# Shaping an antibody interface against acylphosphatase

The target is an acylphosphatase from Alphaproteobacteria: MTAHRTAHVLIHGRVQGVSFRAWTQHQAQLHGLKGWVRNRRDGTVEAVFSGPEDLVKVMLKACHEGPGGSRVEKVEILDQGDPDHDFSSRFEIRETA

The starting antibody Fv, with each chain numbered sequentially: VH: QVQLQESGPGLVKPSETLSLTCTVSGFSVSSSNLHWVRQAPGKGLEWLGVILQDGTTRYNTPFTSRLTISVDTSKNQFSLKLSSVTAADTAVYYCARHVGMALAHWGQGTLVTVSS VL: EIVLTQSPDFQSVTPKEKVTITCRASQSVSELLHWYQQKPDQSPKLLIKHATTLESGIPSRFSGSGSGTDFTLTINSLEAEDAATYYCQQLFNLPFTFGQGTKLEIK

Predicted complex (target, then binder):
Amino acid sequence: MTAHRTAHVLIHGRVQGVSFRAWTQHQAQLHGLKGWVRNRRDGTVEAVFSGPEDLVKVMLKACHEGPGGSRVEKVEILDQGDPDHDFSSRFEIRETA
Amino acid sequence: QVQLQESGPGLVKPSETLSLTCTVSGFSVSSSNLHWVRQAPGKGLEWLGVILQDGTTRYNTPFTSRLTISVDTSKNQFSLKLSSVTAADTAVYYCARHVGMALAHWGQGTLVTVSS
Amino acid sequence: EIVLTQSPDFQSVTPKEKVTITCRASQSVSELLHWYQQKPDQSPKLLIKHATTLESGIPSRFSGSGSGTDFTLTINSLEAEDAATYYCQQLFNLPFTFGQGTKLEIK
Repeated sequence: MTAHRTAHVLIHGRVQGVSFRAWTQHQAQLHGLKGWVRNRRDGTVEAVFSGPEDLVKVMLKACHEGPGGSRVEKVEILDQGDPDHDFSSRFEIRETA
Repeated sequence: QVQLQESGPGLVKPSETLSLTCTVSGFSVSSSNLHWVRQAPGKGLEWLGVILQDGTTRYNTPFTSRLTISVDTSKNQFSLKLSSVTAADTAVYYCARHVGMALAHWGQGTLVTVSS
Repeated sequence: EIVLTQSPDFQSVTPKEKVTITCRASQSVSELLHWYQQKPDQSPKLLIKHATTLESGIPSRFSGSGSGTDFTLTINSLEAEDAATYYCQQLFNLPFTFGQGTKLEIK
């Protein structure tokens, strides 16, 4: 089995109103990653990615580019660690916080 | 022992619907994201669409009104239907399995000719 | 739509030479760029995933490099069996796209 990791990030820049959450969910589903994404009221996008370490790394690098229409200035890593053992659900879009 | 195999009619009349089935073994159709890709004779590869594990479909822009991808879990198959075909739809059609980040497993391909 | 432009379209090559094929994306695809080999009358075969990672069972003479918009597939010492058409593919944004292909033939 490959090593699994969970990464918690804030994505800064022009990242809201540009389909960032939908793009993130689609990419995570394609890679088989678990977690969630949401808008923050401060203008950032917050995400958690959980799965094979190499796929989490690729997903984080993809977030630096983001979907067309976005301009990502920074992907800030808030926390990294072992996966949450409750991640059996699909990648979800959560309510704005 | 992962295998994908395309099947269906090799000849389809213009304006009719092209219908193909991909039968898979060594994995469940419900456990992978599954793609259709085609290649016109002497030409390059063209991505048609994908069906995700949750049943969500995404189609390449020229095909959004004509293409349907569906899954039959009881037969471990997924299918392509392309309506209103013309000679431009003559191609070898491939099914492919998405593993991690790339299309790792491909069927042999099946030639479909659109002709009167 | 992200256009992938390969270079060259065609190359006649001698065994044991080093061969380089490039793929340029019209906009960044990060590392979500993959390489496939297709021999005549065969289905495509995955060679390299996410720009640089060699797929299991692929000979070590194949390598990939690049990120963002500019990518390279290298065959260090060409063998006769490497005569094929090579495609790059991006899985970064819908619709997913392939390069137009690079055909290698043996001199």

All structures and binding effects described here are computed, and none is measured.

## The loops around target His26, Gln29 and Leu30

What happens when VL F96L replaces an aromatic ring in CDR-L3 with a smaller, branched side chain? Predicted affinity is higher, and the variant becomes the parent sequence, the design on which the next trial builds. VL Phe96 rests against target Leu30, whereas leucine only grazes it. Meanwhile, target His31 gains a hydrogen bond from VH His98 and packing from VL Leu91, so removing bulk may let neighboring residues settle closer.

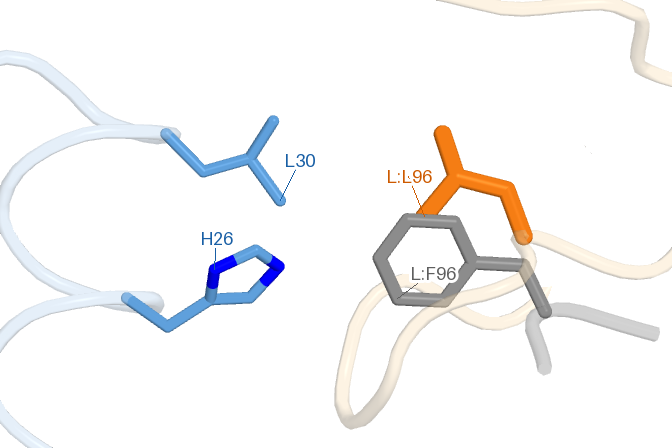
VL F96L beside target His26 and Leu30, with the old side chain gray, the new one orange and target residues blue. Each close-up shows one of several predicted models, with close polar atoms joined by dashes; the text follows the consensus of the predictions, so the two can differ.

How does the interface respond to VH G100L + VL S30E + VL L94F? Computed binding goes down sharply, and the parent sequence stays. Beforehand, VH Gly100 skims target His31 and Leu55, VL Ser30 sits against target Ala62, and VL Leu94 meets target His26. All three replacements are larger, so crowding is plausible, but the variant cannot be placed reliably and no single mutation can be blamed.

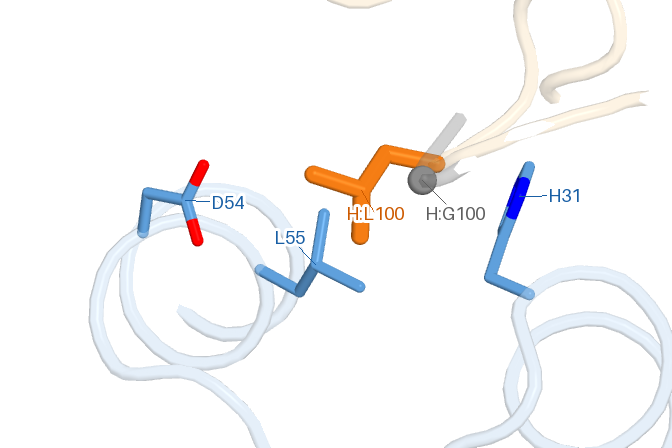
VH G100L, laid onto the earlier design's pose, near target His31, Asp54 and Leu55.

What does VH R58F, trading a charge for a ring in CDR-H2, do? It is predicted to be strongly beneficial and is carried forward. Arginine makes only glancing contact with target His26 and Gln29, while phenylalanine packs against that histidine. A flat, uncharged ring probably suits the imidazole better than a long, flexible cation does.

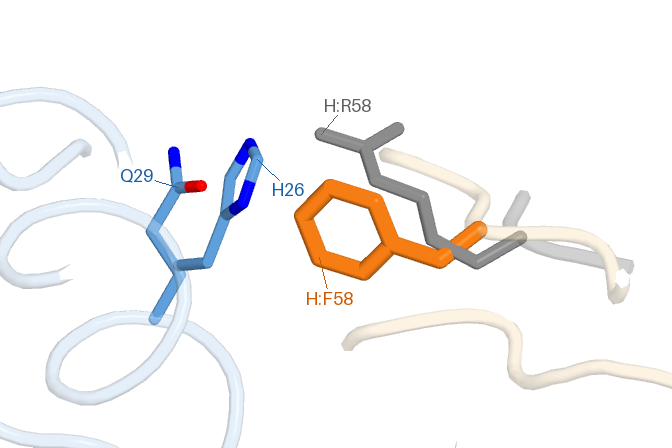
VH R58F with target His26 and Gln29.

Does the extra methylene of VH N33Q matter in CDR-H1? Predicted affinity is lower, so asparagine stays. VH Asn33 hydrogen-bonds to the backbone of target Gln29 and Leu30, and glutamine keeps only the Gln29 bond. The bond from VH His98 to target His31 and the packing of VL Ser28 on target Glu65 also disappear. Backbone partners have little freedom to move, which may favor the shorter amide.

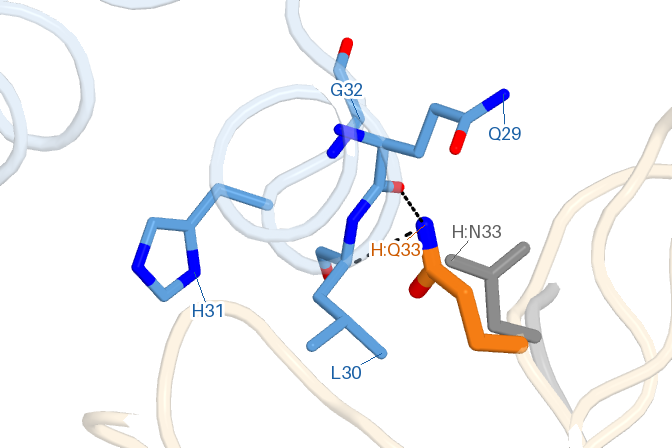
VH N33Q alongside target Gln29, Leu30 and His31.

What follows when VH H98V puts a small hydrophobic residue into CDR-H3? The mutation is predicted to destabilize the complex greatly and is dropped. Histidine both packs against target Leu30 and hydrogen-bonds to target His31, but valine makes no lasting contact. VH Met101 also leaves target Leu55 and Val58 and picks up Leu30, suggesting that the histidine helps position the whole loop.

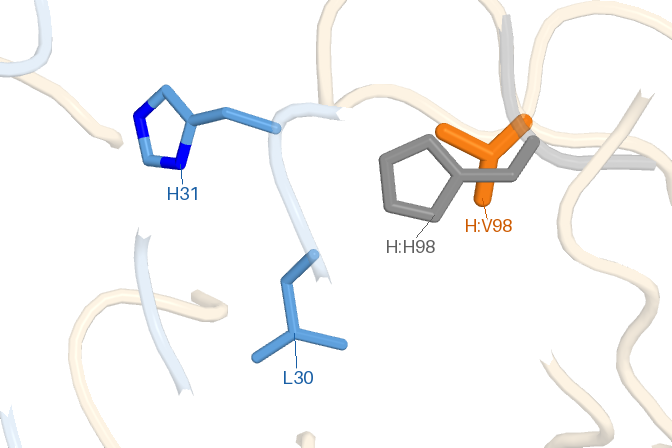
VH H98V next to target Leu30 and His31.

How does VH L52R + VH F58I + VL L96N fare? Predicted affinity is far lower, leaving the parent sequence unchanged. In the parent, VH Leu52 lies against target Gln29, VH Phe58 against target His26, and VL Leu96 just reaches target Leu30. No dependable arrangement emerges for the variant. Losing the ring or putting polar groups at hydrophobic positions could each hurt, and this trial cannot separate them.

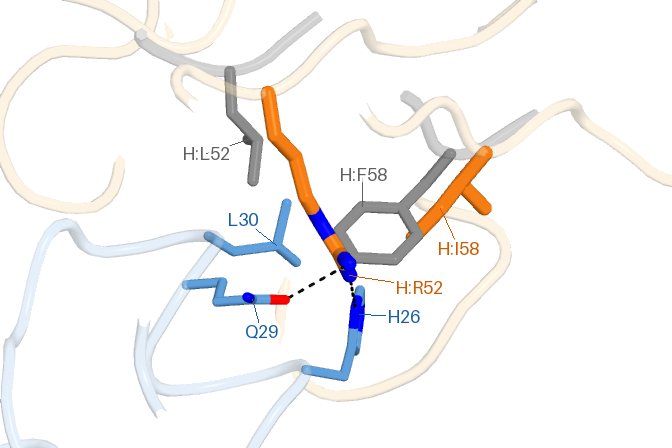
VH L52R + VH F58I with target His26, Gln29 and Leu30.

## Around target His31, Val58 and Arg90

What is the effect of shortening a CDR-H3 side chain with VH M101V? Computed binding goes up, and valine joins the parent sequence. It keeps methionine's contacts with target His31 and Val58 while giving up Leu55. VL Leu94 gains packing on target Leu30, although VH His98 and VL Leu91 lose their interactions with target His31. The contacts alone do not explain the gain, but a compact side chain may lose less freedom on binding.

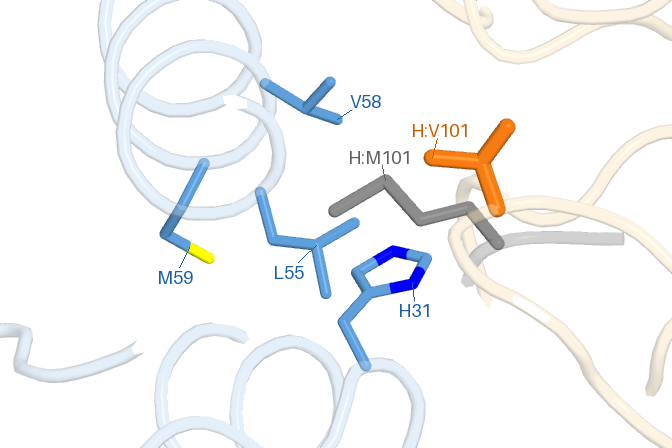
VH M101V among target His31, Leu55 and Val58.

What comes of VH T56Y + VH F58Y + VL L91M? The combination is predicted to be advantageous, and all three are kept. VH Tyr56 packs against target Arg90, replacing threonine's hydrogen bond, and VH Tyr58 preserves the ring contact with target His26. VL Met91 retains the backbone bond to target Gln27 and adds packing on target His31, which regains its bond with VH His98. Aromatic faces pair well with arginine, and methionine adapts to uneven surfaces, but the credit belongs to the set.

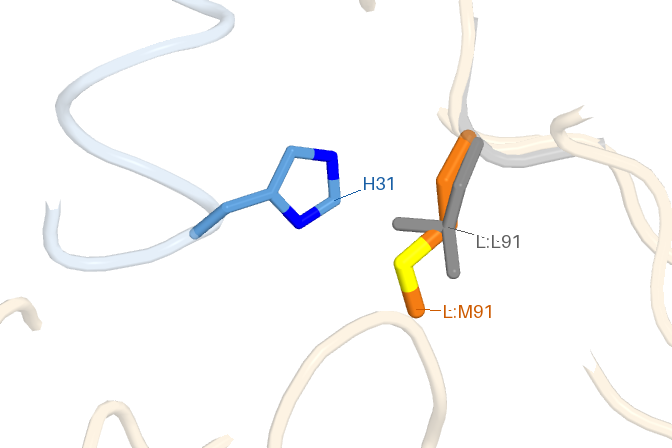
VL L91M beside target His31.

Does swapping one ring for another in CDR-L2, through VL H50F, change anything? It is predicted to be neutral, and the parent sequence keeps histidine. Both rings lie against target Val58, and phenylalanine also reaches target Lys61. An added contact need not raise predicted affinity.

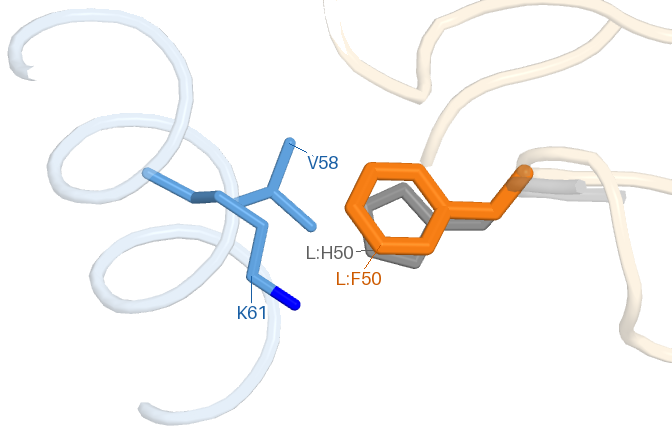
VL H50F with target Val58 and Lys61.

## The backbone of target Gln29 and Leu30

What if VH N33D keeps the side chain's size but turns its amide into an acid? The mutation is predicted to be deleterious and is not retained. Asparagine's bonds to the backbone of target Gln29 and Leu30 fade to marginal contact, and target His31 loses its interactions with VH His98, VH Gly100 and VL Met91. Charged aspartate cannot donate a side-chain hydrogen bond. Together with the glutamine trial, this suggests that the site needs a donor of the right length.

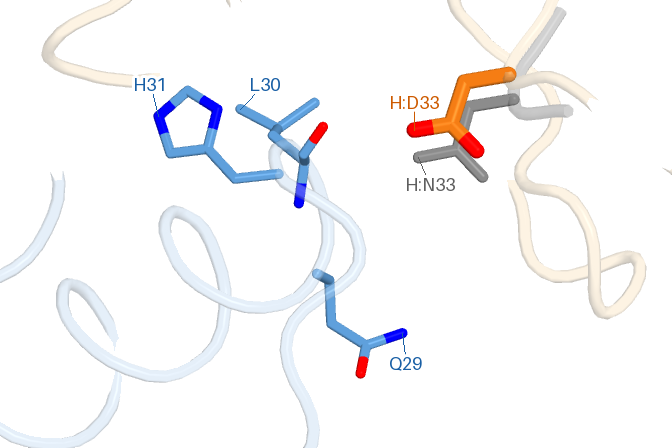
VH N33D near target Gln29, Leu30 and His31.

## The VL loops facing target Trp23 and Lys61

How much does side-chain length count in VL E31D? The change is predicted to be tolerated, without a clear gain, so glutamate stays. Either acid in this CDR-L1 position packs against target Lys61 and forms a salt bridge with it, probably because the flexible lysine can adjust. VL Met91 loses its packing on target His31 at little apparent cost.

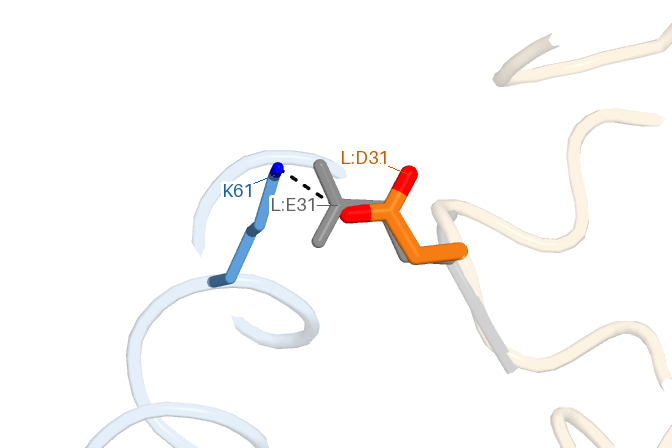
VL E31D beside target Lys61.

Where does VH V50I + VL F92S + VL N93D lead? Computed binding goes down, and the set is discarded. VL Ser92 keeps the backbone bonds to target Trp23 and Gln27 but loses phenylalanine's packing on target Trp23, Ala62, Glu65 and Gly66. The other two positions remain peripheral, VH 50 near target Leu30 and VL 93 near target Trp23 and Gln27. The missing ring is a likely contributor, though it is not isolated here and hydrogen bonds to target His31 also vanish.

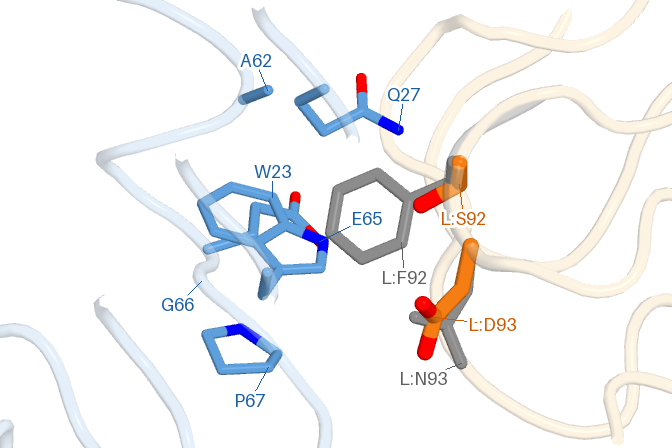
VL F92S + VL N93D with target Trp23, Gln27, Ala62, Glu65 and Gly66.

What does a hydrophobic residue do in CDR-L3 when introduced by VL N93I? Predicted affinity is about the same, and asparagine remains. Both side chains only brush target Trp23 and Gln27, with isoleucine also approaching target Gly68. The position seems too loosely engaged for this change to register.

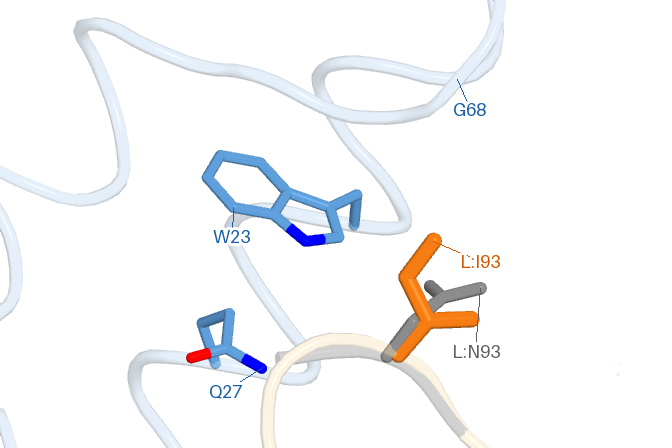
VL N93I near target Trp23, Gln27 and Gly68.

How does leucine compare with phenylalanine in VL F92L? The swap is predicted to destabilize the complex, so the ring stays. Leucine preserves the backbone bonds to target Trp23 and Gln27 and the packing on Trp23 and Ala62, but no longer covers target Glu65 and Gly66. VL Asn93 gains a bond to target Trp23, while VH Gly100 and VL Met91 lose interactions with target His31. As the serine variant also suggests, this patch appears to favor a broad side chain.

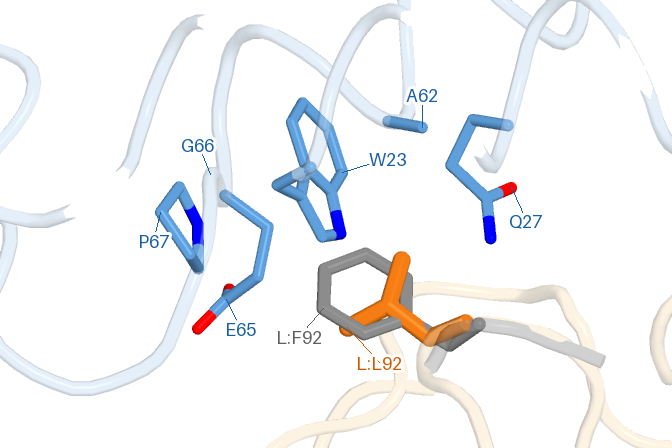
VL F92L among target Trp23, Gln27, Ala62, Glu65 and Gly66.

What happens when VL S30Y brings an aromatic ring into CDR-L1? It is predicted to be severely damaging and is left behind. Serine lightly touches target Lys61, Ala62 and Glu65, whereas tyrosine packs against Lys61. Elsewhere, VH Val101 exchanges target His31 for Leu55, and VH His98 and VH Gly100 lose their bonds to that histidine. The bulky ring may gain its local contact by shifting the rest of the Fv.

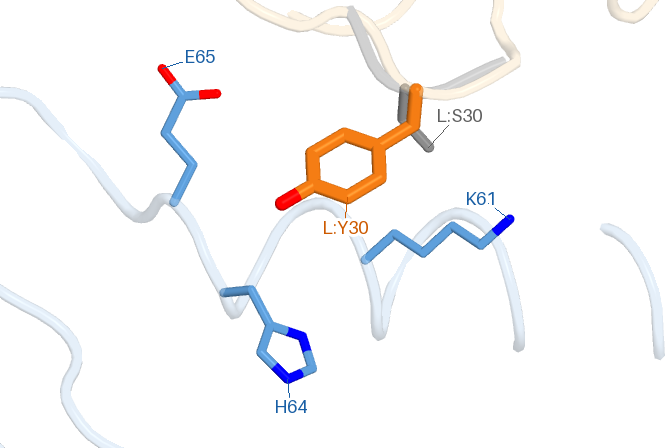
VL S30Y, with the old binder laid onto the new pose, near target Lys61, His64 and Glu65.

## CDR-H3 and CDR-L3 at target His31

What results from VH G100D + VH V101M + VL M91L, which adds an acid and restores two starting residues? Computed binding goes down steeply, and the parent sequence stands. VH Gly100 bonds through its backbone to target His31, but aspartate holds no stable contact. VH Met101 adds target Leu55 to valine's contacts, and VL Leu91 still meets target His31 but lacks the backbone bond to target Gln27. The aspartate may disturb a closely fitted loop, although the reversions could share the blame.

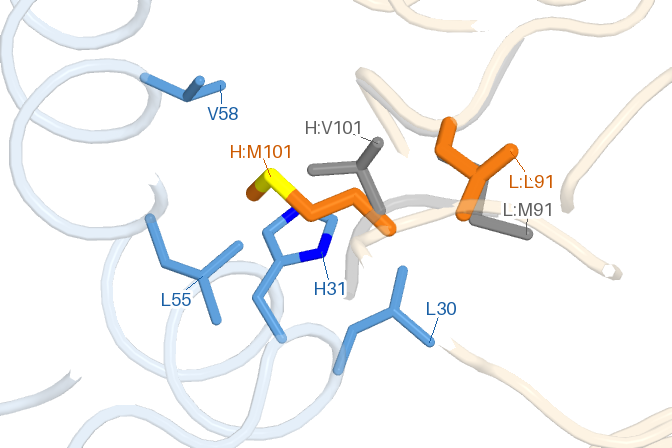
VH V101M + VL M91L with target Leu30, His31, Leu55 and Val58.

## The whole interface

The best design overall carries VH T56Y + VH R58Y + VH M101V + VL L91M + VL F96L. Its interface is modelled with confidence, and its predicted affinity is far higher than that of the starting Fv.

Its sequence: VH: QVQLQESGPGLVKPSETLSLTCTVSGFSVSSSNLHWVRQAPGKGLEWLGVILQDGYTYYNTPFTSRLTISVDTSKNQFSLKLSSVTAADTAVYYCARHVGVALAHWGQGTLVTVSS VL: EIVLTQSPDFQSVTPKEKVTITCRASQSVSELLHWYQQKPDQSPKLLIKHATTLESGIPSRFSGSGSGTDFTLTINSLEAEDAATYYCQQMFNLPLTFGQGTKLEIK

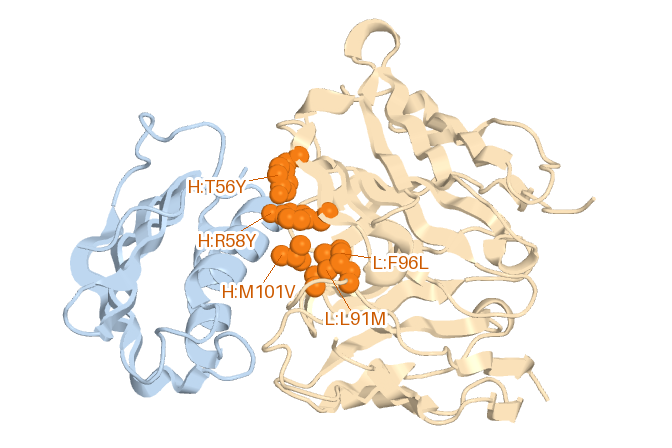
The final complex, with the target pale blue, the binder pale orange and side chains that differ from the start as orange spheres.

The predictions favor a close fit around target Gln29, Leu30 and His31. That means a short amide at VH Asn33, a ring able to pack and hydrogen-bond at VH His98, and modest hydrophobic side chains at VH Val101 and VL Leu96.

Aromatic residues are favored at VH 58, against target His26, and at VL 92, across target Trp23, Ala62, Glu65 and Gly66. VH Tyr56 on target Arg90 and VL Met91 on target His31 are supported only as part of a combination. Either acid serves at VL 31 opposite target Lys61, and VH Asp54 supplies a modelled salt bridge to target Arg90 that no trial tests.

The predictions argue against lengthening or charging VH Asn33, replacing VH His98 with valine, shrinking VL Phe92 or putting a bulky ring at VL Ser30. They also suggest keeping VH Gly100, although its replacements appear only alongside other mutations.